The surface this antibody Fv covers on acyl carrier protein from Hymenobacter is a patchwork of helices and loops, with many acidic side chains and some nonpolar ones between them.

Target sequence: METAQAVLAFIQEATGTQDLPLTPATSFEEDLGVTGDDAVRLLQDLAARYHVDLAHLRWDKYFHPEPSLGVRYRAVAPFTVGDILRAVEHGGFGPAHS

Starting antibody: VH: EVQLVESGGGLVQPGGSLRLSCAASGFTISSYVMHWVRQAPGKGLEWVASIRPSSGSTSYADSVKGRFTISADTSKNTAYLQMNSLRAEDTAVYYCARSNRGPYMSSSGRRPFDYWGQGTLVTVSS VL: DIQMTQSPSSLSASVGDRVTITCRASQSIGNLLAWYQQKPGKAPKLLIYSASRLKSGVPSRFSGSRSGTDFTLTISSLQPEDFATYYCQQYYRGYPPTFGQGTKVEIK

The predicted pose of the binder on its target:
Amino acid sequence: METAQAVLAFIQEATGTQDLPLTPATSFEEDLGVTGDDAVRLLQDLAARYHVDLAHLRWDKYFHPEPSLGVRYRAVAPFTVGDILRAVEHGGFGPAHS
Amino acid sequence: EVQLVESGGGLVQPGGSLRLSCAASGFTISSYVMHWVRQAPGKGLEWVASIRPSSGSTSYADSVKGRFTISADTSKNTAYLQMNSLRAEDTAVYYCARSNRGPYMSSSGRRPFDYWGQGTLVTVSS
Amino acid sequence: DIQMTQSPSSLSASVGDRVTITCRASQSIGNLLAWYQQKPGKAPKLLIYSASRLKSGVPSRFSGSRSGTDFTLTISSLQPEDFATYYCQQYYRGYPPTFGQGTKVEIK
Repeated sequence: METAQAVLAFIQEATGTQDLPLTPATSFEEDLGVTGDDAVRLLQDLAARYHVDLAHLRWDKYFHPEPSLGVRYRAVAPFTVGDILRAVEHGGFGPAHS
Repeated sequence: EVQLVESGGGLVQPGGSLRLSCAASGFTISSYVMHWVRQAPGKGLEWVASIRPSSGSTSYADSVKGRFTISADTSKNTAYLQMNSLRAEDTAVYYCARSNRGPYMSSSGRRPFDYWGQGTLVTVSS
Repeated sequence: DIQMTQSPSSLSASVGDRVTITCRASQSIGNLLAWYQQKPGKAPKLLIYSASRLKSGVPSRFSGSRSGTDFTLTISSLQPEDFATYYCQQYYRGYPPTFGQGTKVEIK
């Protein structure tokens, strides 16, 4: 529980969203604007801090690449604060996230 | 009290140059993203440029790329817009604004513009 | 670039009326949309961010909502001080910030 509160505070500080209440449904891309290299950097730092194995995470399923001229992007699956809280609780992502 | 005060506007001939300043108080600009937004007389708002003073990372609207340079001096807590090769269509009130940022985010983690200055008028007229 | 199409361009309404302004994004922007109020001769002022969250100090008669790429600003009971021009703005991902064209609200 205290770990969950610490993870939420880390995400708010990392994204500059201290004024935005986070819920398990909060989407990294649609609510926090976290995509591309920012997603990689944020999640790698979070994983190191909270001992989360990222090996099974399909990045292209959840995060668009950096925007480029003339590129059309497919829809991605939601990646949420709830997904991170569960990953912290379990130490990683299961094959279902692949 | 968060305040942004723009200065340096005025009348200039086409092809001329001006440098705008945005003096910030009540916060440290190195902890934020600073923006210039302009509004031509009777028209809407157009984003011009942004800078993250902590890294020096910048971005520009296509309409000003190559002519305008945004910069910051963190020791003076001031952002600047150097405008060169000015054109009649650059005539506008220029606003300085800020947005929050996370220390882990690059330019893609932008937030709304929560505080604005009162603007400085630039008139480009022959 | 992401285009923001705002409507109507202007409207006139009486004190106490419900006023609705809409803004449509040319692609998905999630909830990363702000609404600004600008009174004549003044700088824009942030009203709403994250599509529906009121900035501190903004009267509760203002609200924002999202349906897909359509966003709505509502003033539930128009007051004389609400005479202004309203702008939407997206701040999605690494796209350049873009504004709607504005909606001028006139009190009759």

Every structure here, and every gain, loss or tie, is computed rather than measured. Numbering runs sequentially along each chain, and antibody residues are marked heavy or light. The starting antibody serves as the first lead.

## Mutant 1

Is light L32->Q + light R53->L predicted to bind less or more avidly than the start? Far less avidly.

Light L32 originally rests against target E30 and D31, and light R53 against target P21. The mutant cannot be placed reliably on the target, so there are no new contacts to explain the drop.

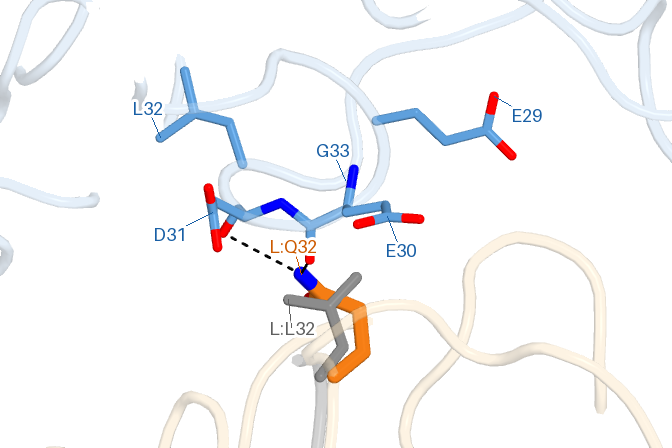
Light L32->Q near target E29 to G33, with the old side chain gray, the new one orange and the target blue. Each close-up shows one of several predicted models, with close polar atoms joined by dashes; the text follows the consensus of the predictions, so the two can differ.

## Mutant 2

Does light Y49->R + light R53->Y leave predicted binding unchanged? No, it goes up, and this mutant becomes the current lead.

In the framework, light R49 keeps the hydrogen bond to the backbone of target D19 and takes over a salt bridge to that residue from heavy R111. In CDR-L2, light Y53 covers target L20 as well as P21, a nonpolar pair that plausibly suits a ring. Either swap could be responsible.

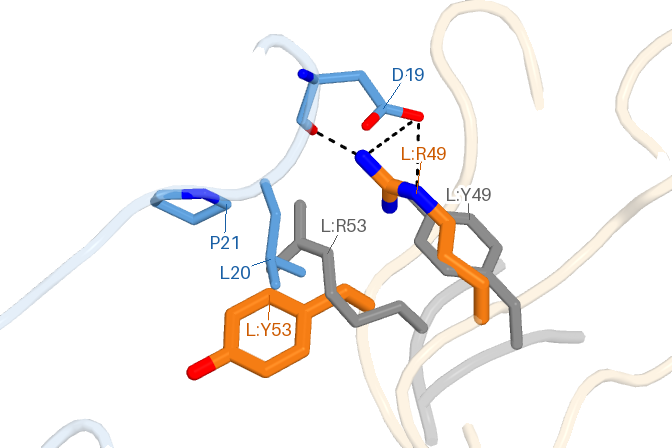
Light Y49->R + light R53->Y beside target D19, L20 and P21.

## Mutant 3

Would heavy P103->V + heavy R111->Y give a firmer modelled hold? No, a looser one.

In CDR-H3, heavy V103 adds backbone hydrogen bonds with target E13 and A14. However, heavy Y111 loses the arginine's contacts with target T17 and L32, and heavy N100 and S106 each lose a hydrogen bond. These losses may outweigh the gain.

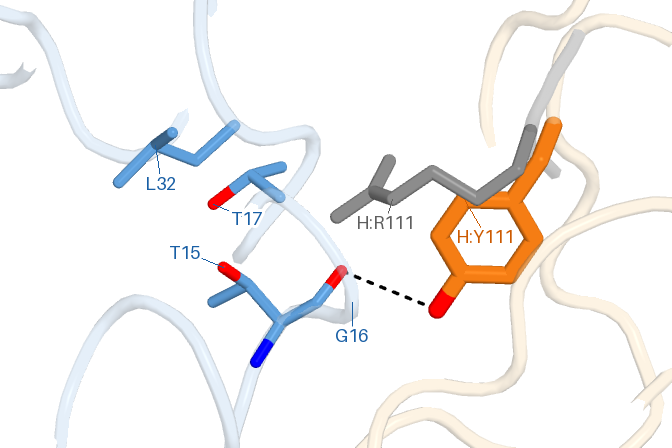
Heavy R111->Y near target T15, G16, T17 and L32.

## Mutant 4

Does light L32->G + light Y53->G retain less predicted affinity than the current lead? Yes, far less.

Light L32 lies against target G33, and light Y53 against target L20 and P21. The glycines hardly reach the target, so the likely cost is lost packing at one or both sites.

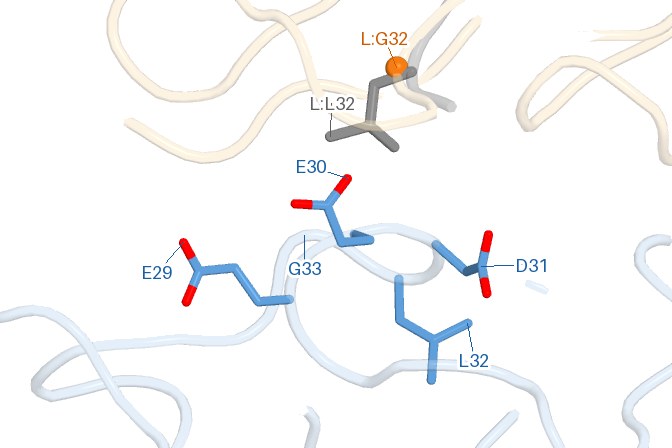
Light L32->G beside target E29 to G33.

## Mutant 5

Will light L32->F + light S50->Q + light R93->W strengthen computed binding? No, it weakens greatly.

Light F32 adds contact with target E30, and light Q50 trades target L20 for hydrogen bonds to the target backbone. Light W93 still meets target T35 and P67 but cannot make the arginine's salt bridges to target D38 and E66. Light N31 also loses a backbone bond, hinting that the larger side chains disturb the fit.

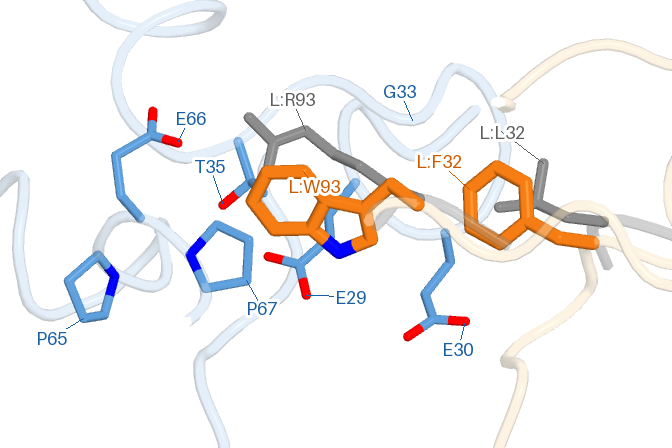
Light R93->W + light L32->F near target E30, G33, T35 and P67.

## Mutant 6

True or false: heavy P103->K + heavy S106->R + light Y95->S is predicted to bind less well than the current lead? False; predicted binding improves, and all three swaps carry forward.

Heavy K103 forms backbone hydrogen bonds with target E13 and A14, perhaps helped by the amide hydrogen that proline lacks, although valine forms them too in the unsuccessful mutant 3. Heavy R106 loses the serine's bonds to target D38, and both new positive charges sit near target arginines. Light position 95 has no lasting contact either way. The contacts leave this gain largely unexplained.

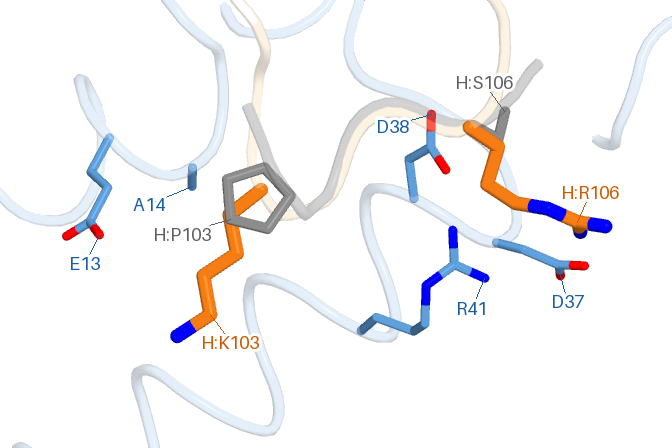
Heavy P103->K + heavy S106->R near target E13, A14, D38 and R41.

## Mutant 7

Is light G30->V + light R93->S expected to bind less or more avidly? Less avidly.

Light V30 gains packing against target E30. In CDR-L3, however, light S93 gives up the arginine's packing with target T35 and P67 and its salt bridge to target E66. Serine is probably too short for this site.

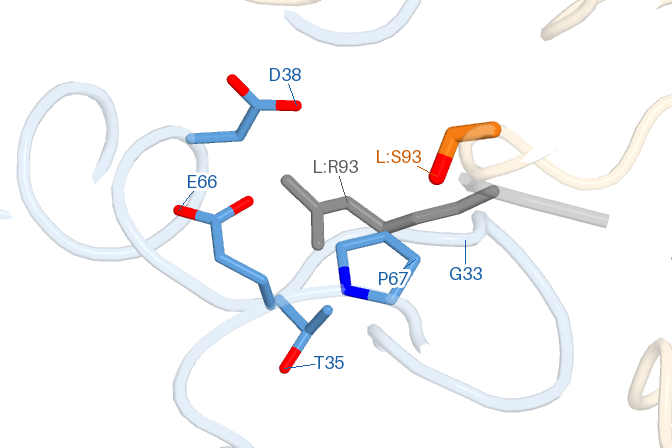
Light R93->S near target T35, E66 and P67.

## Mutant 8

Does light R49->Y + light R93->F leave modelled binding unchanged? No, it rises, making this the current lead.

Both swaps surrender a salt bridge, though the restored light Y49 still holds target D19. Light F93 keeps target T35 and P67 and also reaches target E29, G33, H64 and Y73. The ring's broad fit seems to be worth more than the charge pairs.

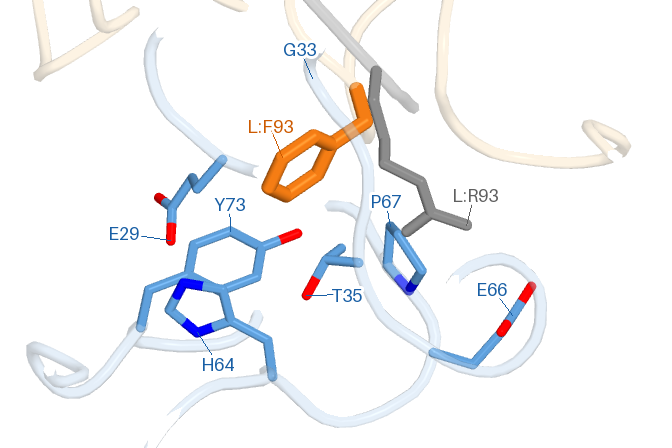
Light R93->F among target E29, G33, T35, H64, P67 and Y73.

## Mutant 9

Would heavy R106->S + heavy S108->P + light F93->R tighten the predicted grip? No, it slackens.

Heavy S106 regains a side-chain bond to target D38. Heavy P108, lacking both hydroxyl and amide hydrogen, loses the serine's bonds to target T35 and D38. Light R93 pairs with target E29 but leaves target G33, P67 and Y73. Either loss could matter.

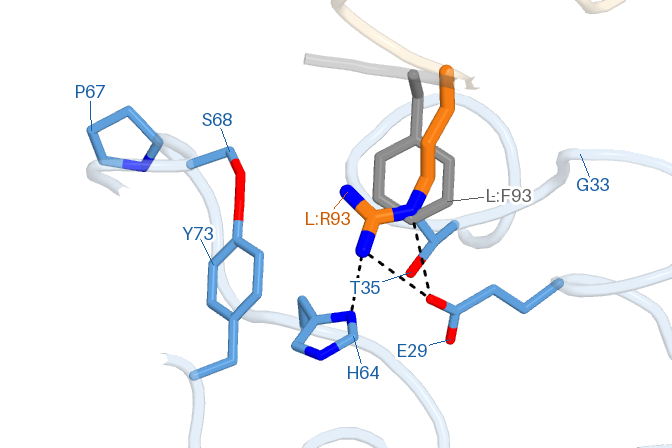
Light F93->R near target E29, H64, P67 and Y73.

## Mutant 10

Does heavy M105->Q + light G94->K retain less computed affinity? Yes, it retains less.

Heavy M105 nestles among target A14, T15, V34 and D38, whereas glutamine only skims that area. A polar amide probably suits it less than methionine does, and the new contact between light K94 and target Y73 does not rescue the mutant.

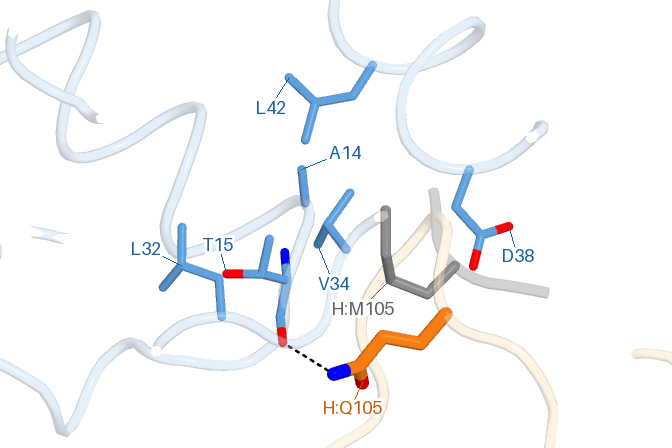
Heavy M105->Q near target A14, T15, V34 and D38.

## Mutant 11

Will heavy S108->D + light G94->D let the antibody engage more strongly? No, the prediction is weaker binding.

Heavy S108 hydrogen-bonds to target T35 and D38, but aspartate holds neither, possibly repelled by the acidic surface. Light D94, like the glycine, only grazes the target.

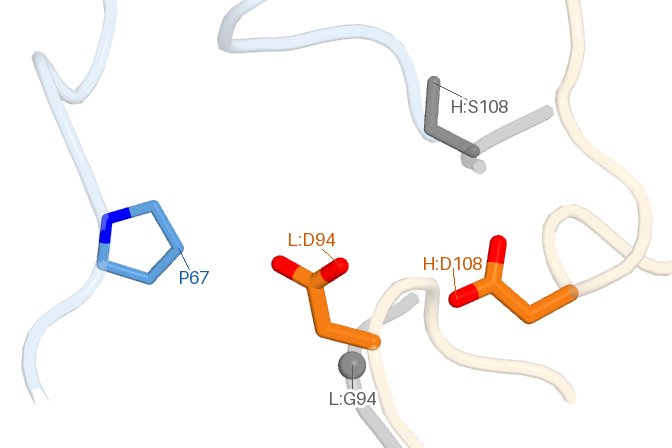
Heavy S108->D + light G94->D with target P67, the old antibody laid onto the new pose.

## Mutant 12

True or false: heavy K103->H + heavy R111->S + light F93->S falls short of the current lead in predicted binding? True, by a wide margin.

Heavy H103 preserves the backbone bonds with target E13 and A14. Heavy S111 loses target T17 and the salt bridge to target D19, while light S93 keeps only target G33 of the ring's partners. Shortening these two side chains is the likely cause.

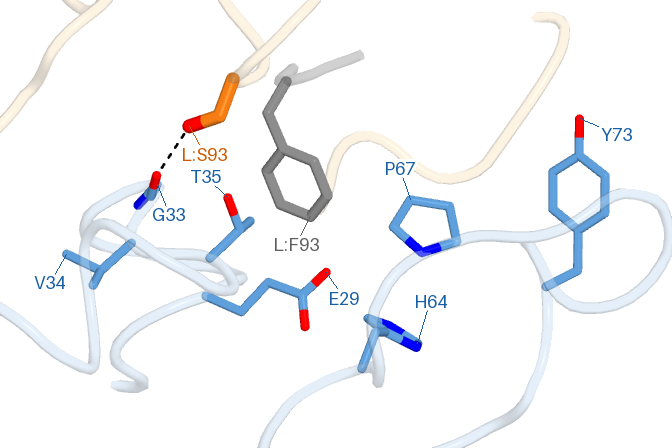
Light F93->S near target G33, T35, H64, P67 and Y73.

## Mutant 13

Is heavy Y104->M + light S28->A predicted to bind less or more avidly? About equally, so the current lead stays.

Heavy M104 keeps the tyrosine's backbone bonds and its packing with target A14, R41 and D45, exchanging target F10 for L42. Another large, mostly nonpolar side chain apparently serves here. Light S28 has little contact to lose.

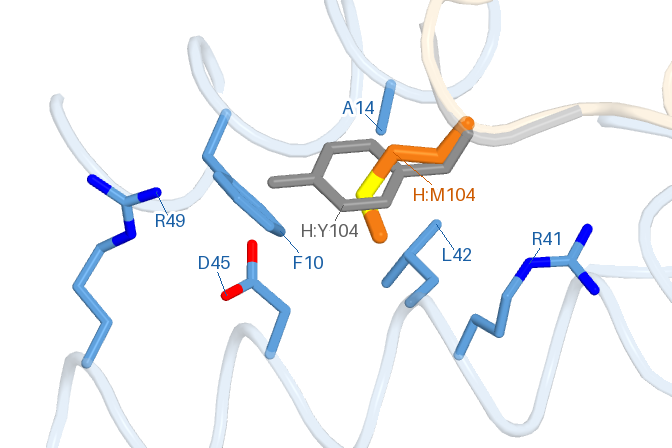
Heavy Y104->M near target F10, A14, R41, L42 and D45.

## Mutant 14

Does heavy M105->Q + heavy R106->S leave computed binding unchanged? No, it goes down.

Heavy Q105 bonds to the backbone of target L32 but loses the methionine's packing, and heavy S106 no longer leans on target R41. Neighbouring heavy S107 and S108 lose hydrogen bonds too. As in mutant 10, glutamine looks a poor substitute, though it is never tested alone.

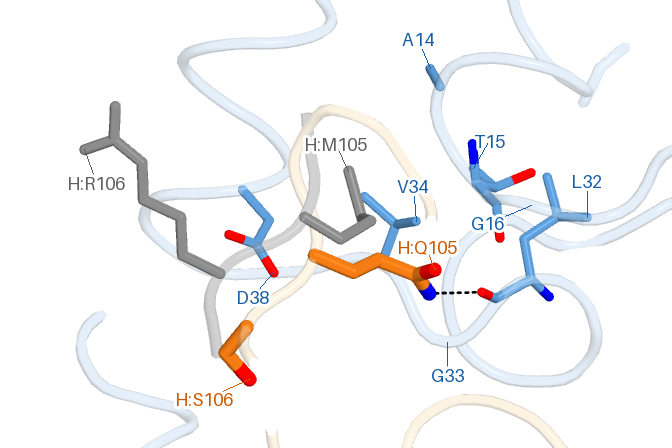
Heavy M105->Q + heavy R106->S near target A14, T15, L32, V34 and D38.

## Mutant 15

Would light K55->Q + light F93->R hold the target more firmly? No, the modelled hold is weaker.

Light position 55 makes no lasting contact before or after, which points toward light position 93. There, arginine keeps only target G33 and T35 from the ring's broad footprint.

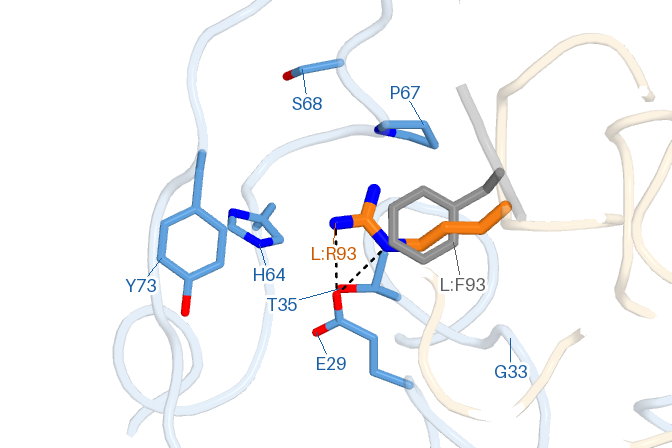
Light F93->R beside target G33, T35, H64, P67 and Y73.

## Mutant 16

Does heavy R106->K + light Y92->V retain less predicted affinity? Yes, much less.

Heavy K106 reproduces the arginine's contacts with target D38 and R41, but light V92 cannot make the tyrosine's hydrogen bond to target E29. Heavy Y104 and S107 also lose bonds, so the damage may extend beyond the swapped sites.

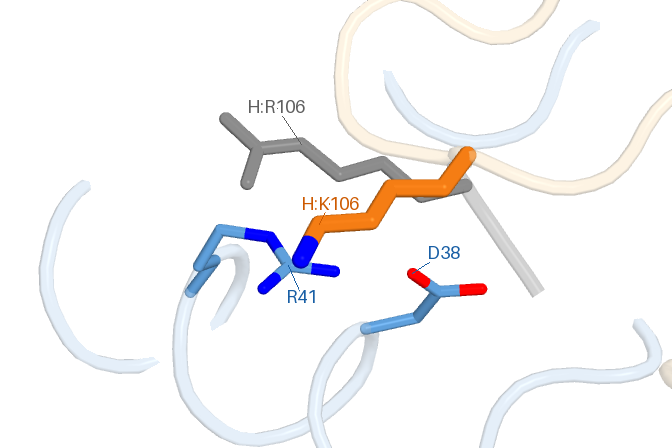
Heavy R106->K beside target D38 and R41.

## What the predictions favor

The best design is mutant 8, predicted to bind far better than the start. It carries heavy P103->K + heavy S106->R + light R53->Y + light R93->F + light Y95->S.

Its sequence: VH: EVQLVESGGGLVQPGGSLRLSCAASGFTISSYVMHWVRQAPGKGLEWVASIRPSSGSTSYADSVKGRFTISADTSKNTAYLQMNSLRAEDTAVYYCARSNRGKYMRSSGRRPFDYWGQGTLVTVSS VL: DIQMTQSPSSLSASVGDRVTITCRASQSIGNLLAWYQQKPGKAPKLLIYSASYLKSGVPSRFSGSRSGTDFTLTISSLQPEDFATYYCQQYYFGSPPTFGQGTKVEIK

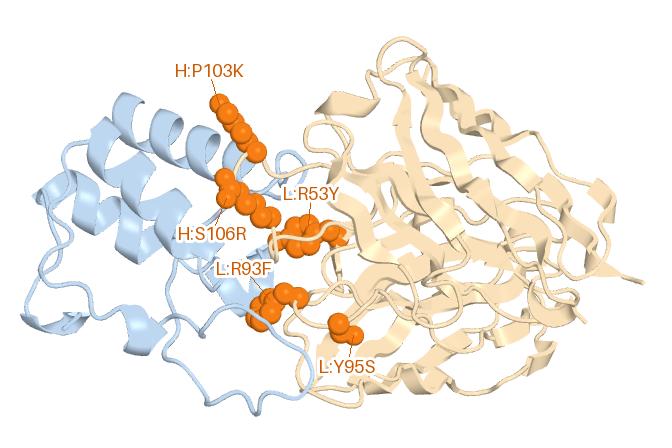
The final complex, with the target pale blue, the antibody pale orange and side chains that differ from the start as orange spheres.

Because the swaps always come in groups, each preference is an inference. On the light chain, the predictions favor phenylalanine at 93, spread across the patch around target T35, H64, P67 and Y73. They also favor tyrosine at light 53 over target L20 and P21, tyrosine at light 92 to reach target E29, and leucine at light 32, where every replacement belongs to a much poorer mutant.

On the heavy chain, they favor backbone hydrogen bonding at 103, a large side chain such as tyrosine or methionine at 104, and methionine at 105. Arginine at heavy 106 and serine at heavy 108 accompany a hydrogen-bond network around target D38, while arginine at heavy 111 reaches target T17 and D19.

The swaps to avoid are those that shrink these packing side chains, make heavy 105 polar, or put proline or aspartate at heavy 108. Acidic as this target is, a positive charge is not always the best offer: at light 93, the predictions prefer a well-fitting ring to a salt bridge.